Side-chain changes in a minibinder against a bacterial BMC domain protein

The target was a bacterial BMC domain-containing protein, from a family known for forming the shells of bacterial microcompartments.

Target sequence: MGNAYGFFEIPSTTAAIDALDIMCKTANVEFITWEKKLGGRLVTIIIRGSVSDVKQAIETAARSAIKKPAATVVIANPHEEIIKLVKKSASRLTNISTAWNDEME

The starting design was a 73-residue minibinder with three helices.

Starting sequence: ESEEERRRREAEEYLAELEEGVRRRKARPGPPLKIFSREELERALVEQFEELAGRPPSEEELAIIREYVRALQ

A model of the two together, with the target as the first chain:
């Protein structure tokens, strides 16, 4: 089990999903979350695993995805504050949606 | 290029990307992408369309989105 984080930033939500599918099939990595920017025109995928698995996932997705990533980063031993921020970001995605439909009335 | 033309082009490119995604998934099958529920994935993709197009998807456009969701599940 690894504690490396991978950050994979790619144009568009569709391209991010394609890249994530490739990453999960290529290496033993865990999807942590994604962060949409610019109205979803730029999406950062965050994965976790061993350094080698994260690098392999990122390299394969960069080569094979529909679009080229705008940025990639591997952090082998993320600082505790980075882990905390990533977990906070992940809680927004993995919990019950915060969309509030009764406000429309 | 006007903003209206840009929105139309971006929405068309988005839908084409979804159709390509279905084709790629069929050519390269694998385990379901379980990290998203069907509802979460559909909502994310509909929201993305609305951001690009400035309007909700038509019935035909929604069908394209739903086919992509099914291909990932």
């Amino acid at each position: 089990m690894g504690n490396a984080y991978g950050f994979f930033e790619i144009p568009s939500t569709t391209a991010a999903i394609d890249a994530l599918d490739i990453m999960c099939k290529t290496a033993n990595v865990e999807f942590i979350t994604w962060e949409k920017k610019l109205g979803g025109r730029l999406v950062t995928i965050i994965i976790r695993g061993s350094v080698s698995d994260v690098k392999q996932a990122i390299e394969t997705a960069a080569r094979s995805a529909i679009k080229k990533p705008a940025a990639t980063v591997v952090i082998a031993n993320p600082h505790e504050e980075i882990i905390k921020l990533v977990k906070k970001s992940a809680s927004r995605l993995t919990n019950i949606s915060t969309a509030w439909n009764d406000e429309m009335e | 290029e006007s903003e209206e033309e840009r929105r139309r082009r971006e929405a068309e490119e988005y839908l084409a990307e979804l159709e390509e995604g279905v084709r790629r998934r069929k050519a390269r099958p694998g385990p379901p992408l379980k990290i998203f529920s069907r509802e979460e994935l559909e909502r994310a993709l509909v929201e993305q369309f609305e951001e690009l197009a400035g309007r909700p998807p038509s019935e035909e456009e929604l069908a394209i989105i739903r086919e992509y969701v099914r291909a990932l599940q």

The site on the target included a helical stretch bearing Thr13, Thr14, Ile17, Leu20, Asp18 and Asp21, alongside the strand residues Phe31, Trp34 and Arg41. Loops contributed Ser12, Gly39, Gly40, Ile66 and Lys67. All structures and effects on binding described here came from computer predictions of the complex, not from measurements. Each step made substitutions in the parent, meaning the best binder up to that point, and was compared with it.

The first step, Ile35Leu+Glu51Leu, was predicted to diminish binding sharply. In the parent, the binder's loop residue Ile35 lay against target Leu20 and Phe31, while Glu51 in helix 2 rested on target Gly39. One substitution reshaped a hydrophobic contact and the other removed a charge. The variant could not be placed reliably on the target, so neither could be singled out, and the parent was kept.

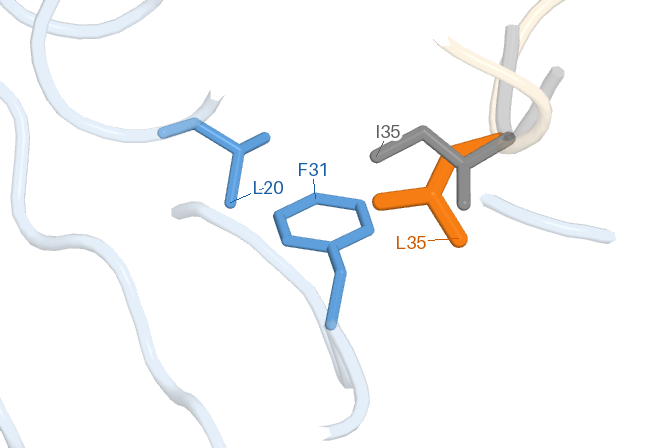
Ile35Leu near target Leu20 and Phe31, with the variant laid onto the parent's pose, the old side chain gray, the new one orange and target residues blue. These views use one predicted model apiece and draw its polar contacts as dashes; only those that persist from model to model count as bonds in the text.

With Arg43Leu+Gln48Ile, predicted affinity was much lower, and the pair was dropped. Binder Arg43 had no consistent partner, but its helix 2 neighbor Gln48 hydrogen-bonded to target Thr13 and the backbone of Gly39, and packed against Thr13 and Gly40. An isoleucine side chain cannot form those bonds, making Gln48Ile the likelier cause, although it was not tested alone and the variant's position was uncertain.

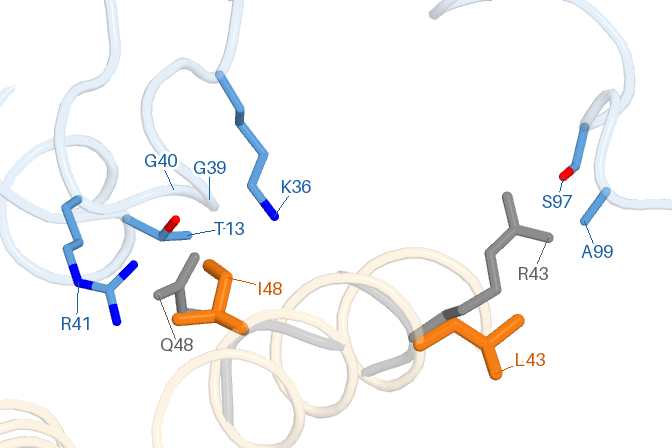
Gln48Ile+Arg43Leu laid onto the parent's pose, with target residues including Thr13, Gly39, Gly40 and Arg41.

Tyr14Phe+Ile64Leu was predicted to boost binding greatly and gave a new parent. Binder position 14, in helix 1, only grazed target Thr14 with either ring, and position 64, in helix 3, had no regular target contact before or after. Elsewhere, binder Glu10 gained packing against target Arg41, and binder Glu17 against Ile66 and Lys67, while binder Arg24 lost its salt bridge to target Asp18. Helix 1 may have settled differently, but this step could not divide the credit between the substitutions.

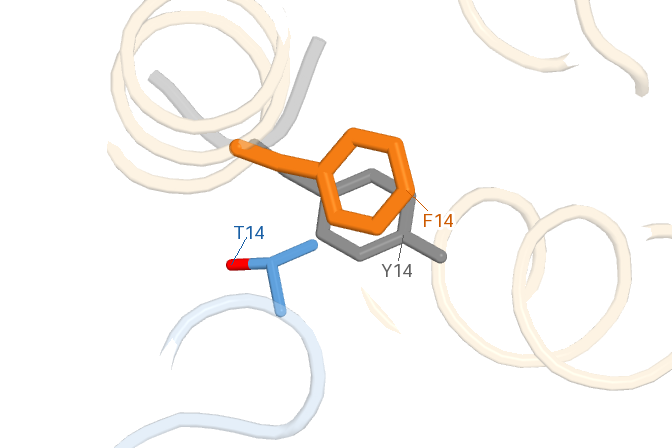
Tyr14Phe beside target Thr14.

Glu10Gln+Ile35Leu came next, and predicted affinity fell steeply. Binder Glu10, in helix 1, had packed against target Arg41 and formed a salt bridge with it, whereas neutral glutamine made only a hydrogen bond. Leu35 reached the same target residues as Ile35, Leu20 and Phe31. Either the lost charge pair or a poorer fit of leucine could have been responsible, and the parent stayed.

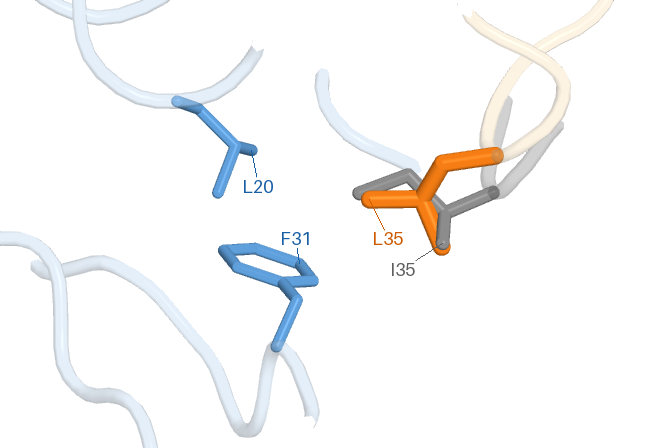
Ile35Leu with target Leu20 and Phe31.

Predicted affinity was higher with Glu47Asp, which was carried forward. This helix 2 substitution kept the negative charge and shortened the side chain by one carbon. The glutamate had brushed target Ser97, while the aspartate had no persistent partner. Binder Arg25 gained packing against target Asp18 some distance away, but the contacts offered no clear explanation for the gain.

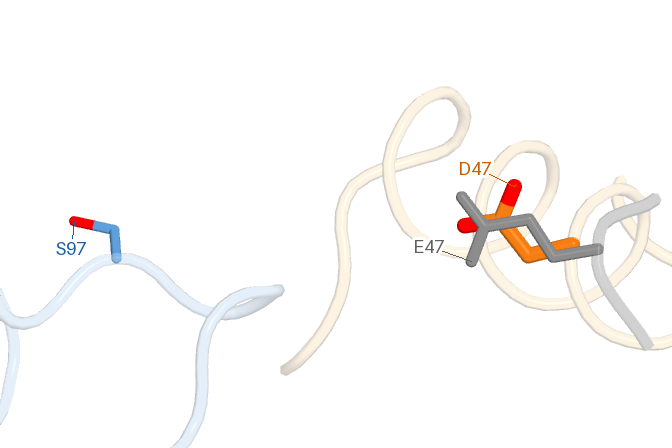
Glu47Asp and target Ser97.

Glu17Ala was predicted to diminish binding severely and was discarded. From helix 1, the parent's Glu17 hydrogen-bonded to target Ser12 and Thr14, packed against Ile66 and Lys67, and formed a salt bridge with Lys67. Alanine managed only to touch Thr14. New packing of binder Phe36 on target Trp34 and binder Tyr68 on target Thr14 apparently could not replace that polar network.

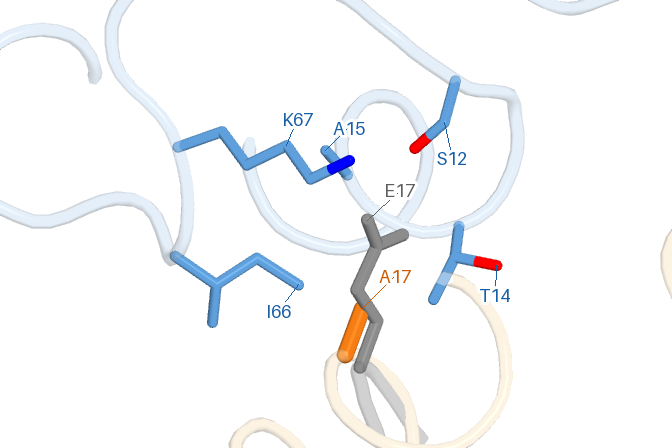
Glu17Ala among target Ser12, Thr14, Ala15, Ile66 and Lys67.

Glu17Asn, at the same position, also left predicted affinity far below the parent's and was not kept. Asparagine packed against target Thr14 and Ile66 but made neither the hydrogen bonds nor the salt bridge. Binder Arg24 picked up a hydrogen bond to the backbone of target Ala65, while binder Phe14 lost its packing on Thr14. Polarity alone seemed insufficient: the position probably needed glutamate's reach, its charge, or both.

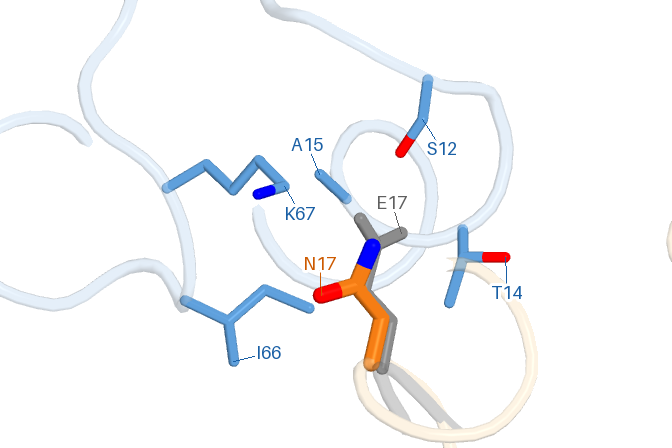
Glu17Asn with target Ser12, Thr14, Ala15, Ile66 and Lys67.

The reversal Phe14Tyr was predicted to diminish binding by a wide margin, so phenylalanine stayed. Both binder rings packed against target Thr14, and the contacts did not account for the difference. The hydroxyl may have been costly to bury without a good hydrogen-bonding partner. Because Leu64 remained in place, this step isolated position 14 and suggested that Tyr14Phe had contributed to the earlier gain.

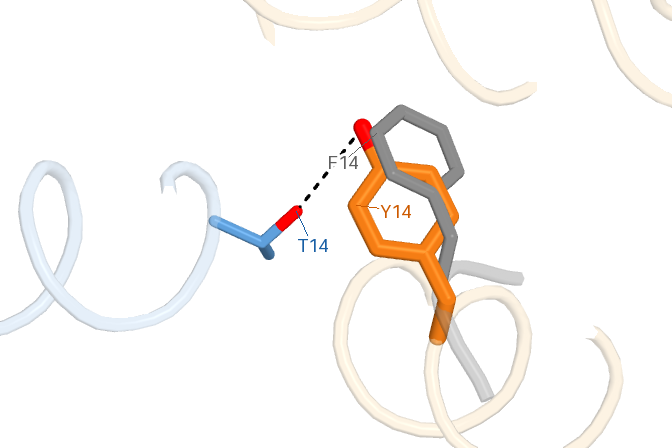
Phe14Tyr next to target Thr14.

For Arg24Thr+Phe36His, predicted affinity was far lower, and the parent was retained. Binder Arg24, in helix 1, had hydrogen-bonded to the backbone of target Ser64 and lain against Ile66. Binder Phe36, in the loop, had packed against target Phe31 and Ile96. Threonine is much shorter than arginine and histidine more polar than phenylalanine, so both contacts may have suffered. No trustworthy arrangement of the complex emerged to show which mattered more.

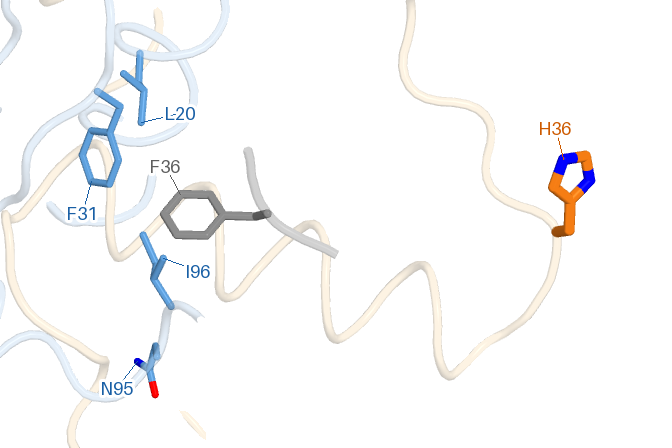
Phe36His laid onto the parent's pose, near target Leu20, Phe31, Asn95 and Ile96.

Leu52Gln lowered predicted affinity and was set aside. Both side chains reached from binder helix 2 to pack against target Arg41. Arginine has a hydrocarbon stem and a flat charged end, against which a nonpolar side chain may sit better than an amide. Several contacts also shifted: binder Glu10 lost its packing on Arg41, and binder Phe14 and Glu17 lost their packing and hydrogen bond, respectively, with target Thr14, while helix 2 gained contacts with target Thr13.

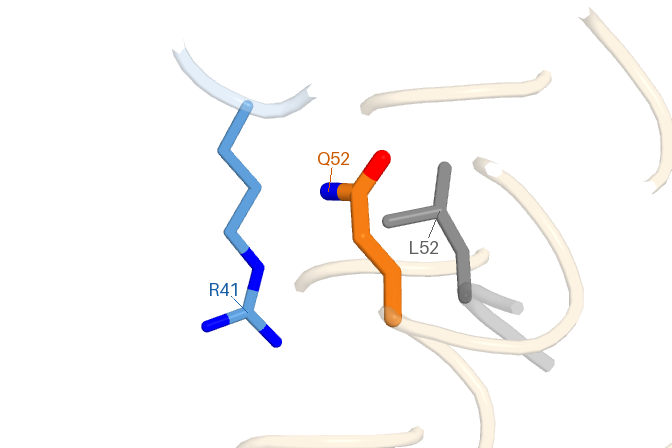
Leu52Gln beside target Arg41.

Gly21Ala was predicted to boost binding, and this variant became the parent. Glycine in binder helix 1 had skimmed target Ile66, and alanine lightly touched both Ile66 and Thr14. Alanine favors a helix more than glycine does, so it may have steadied this segment. Binder Arg24 regained its salt bridge with target Asp18. The helix 1 contacts lost with Leu52Gln disappeared here too, suggesting that their loss was not decisive in itself.

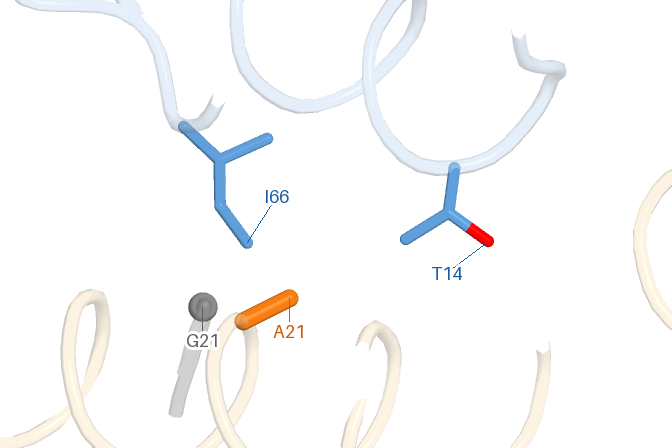
Gly21Ala with target Thr14 and Ile66.

A large drop in predicted affinity followed Leu18His+Ala44Glu, which was rejected. Binder Leu18, in helix 1, had been in marginal contact with target Thr14, and Ala44, in helix 2, had sat against target Trp34. Both nonpolar side chains became polar, with the glutamate adding bulk and charge where the aromatic ring had been close. The model found no dependable placement, leaving their separate effects unknown.

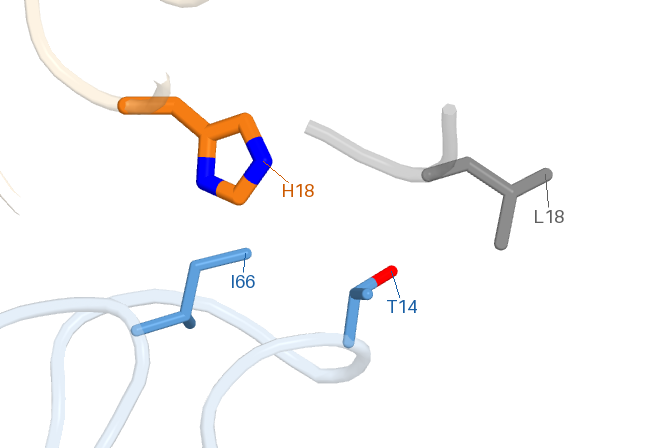
Leu18His laid onto the parent's pose, near target Thr14 and Ile66.

Glu17Lys+Ala44Asp was predicted to diminish binding heavily, and the parent stood. The binder adopted a different pose. Its Lys17 hydrogen-bonded to the backbone of target Arg63 and packed against Ile66, in place of the glutamate's contacts with Ser12, Thr14 and Lys67. Binder position 44 left target Trp34 and, as aspartate, hydrogen-bonded to Ser12 and Thr14. Repulsion from target Lys67, a charge beside Trp34, or both could have disfavored the original arrangement.

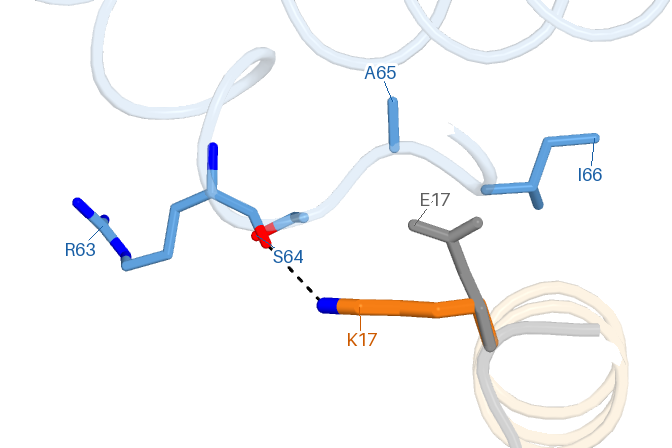
Glu17Lys with target Arg63, Ser64, Ala65 and Ile66, with the parent binder laid onto the new pose.

Predicted affinity was much lower for Ile35Leu+Ala44Trp, and neither substitution was kept. Binder Leu35 added target Cys24 to its contacts with Leu20 and Phe31, and binder Trp44 packed against target Trp34, as alanine had. However, the salt bridge from binder Arg24 to target Asp18 was lost. The large ring may have crowded the interface, but Ile35Leu had appeared only in pairs that fared poorly and remained an equally possible cause.

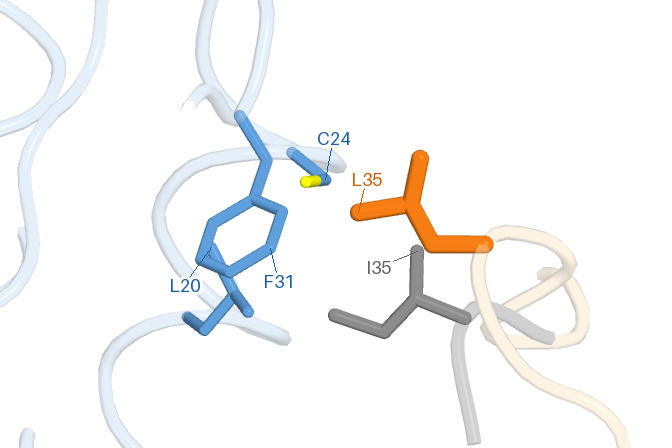
Ile35Leu with target Leu20, Cys24 and Phe31.

Leu52Tyr left predicted affinity essentially unchanged, so leucine was retained. The binder's tyrosine packed against target Arg41 just as leucine had. Together with the glutamine result, this suggested that the position needed a substantial nonpolar surface, which could be either aliphatic or aromatic.

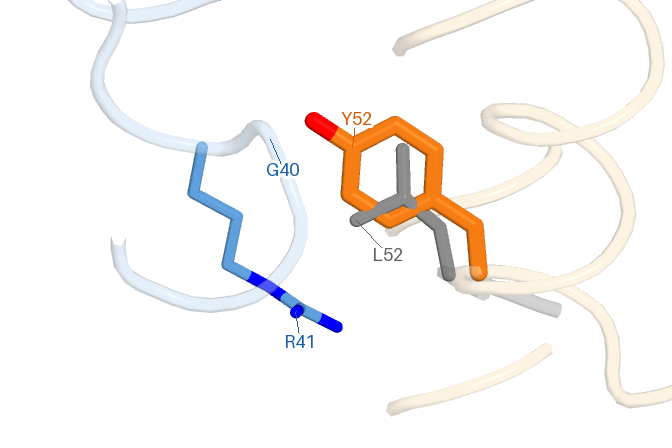
Leu52Tyr near target Gly40 and Arg41.

Arg6Glu made no appreciable difference to predicted affinity and was not adopted. Binder Arg6, in helix 1, had been close to the like charge of target Arg41. Glutamate removed that pairing but found no lasting partner of its own. The apparent repulsion had probably cost little, perhaps because these flexible side chains could move apart in solvent.

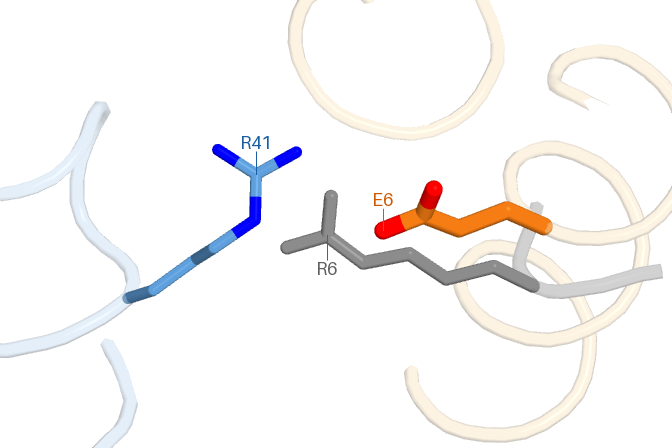
Arg6Glu and target Arg41.

The best design overall was the parent established by Gly21Ala, carrying Tyr14Phe+Gly21Ala+Glu47Asp+Ile64Leu. Its predicted affinity was much higher than that of the starting design, and its interface was modelled with confidence.

Final sequence: ESEEERRRREAEEFLAELEEAVRRRKARPGPPLKIFSREELERALVDQFEELAGRPPSEEELALIREYVRALQ

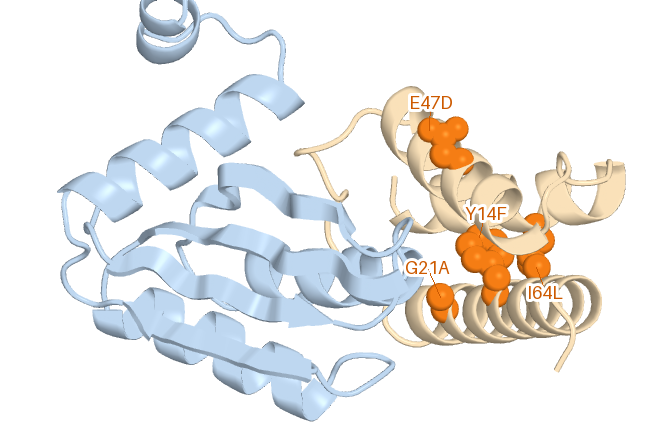
The whole final complex, with the target pale blue, the binder pale orange and the side chains that differ from the start shown as orange spheres.

Overall, the predictions favored keeping the main contacts and making small changes around them. The clearest preferences were glutamate at binder position 17, reaching target Ser12 and Lys67, and phenylalanine rather than tyrosine at 14, beside target Thr14. They also favored alanine over glycine at binder position 21, aspartate over glutamate at 47, and leucine or tyrosine at 52 against target Arg41.

The rest of the modelled interface was tested only in pairs or not at all. Its hydrophobic part placed binder Ile35 and Phe36 over target Leu20, Phe31 and Trp34, a small Ala44 against Trp34, and binder Leu41, Leu45, Tyr68 and Leu72 around target Ile17. Its polar part paired binder Glu10 and Glu51 with target Arg41, binder Arg24 and Arg25 with target Asp18 and Asp21, and binder Gln48 with target Thr13 and Gly39. The predictions argued against shortening and neutralizing binder Glu17, or placing a hydroxyl on the ring at 14 or an amide at 52. More tentatively, they disfavored leucine at 35, bulk or charge at 44, and replacements that removed the hydrogen bonds and salt bridges of those polar contacts.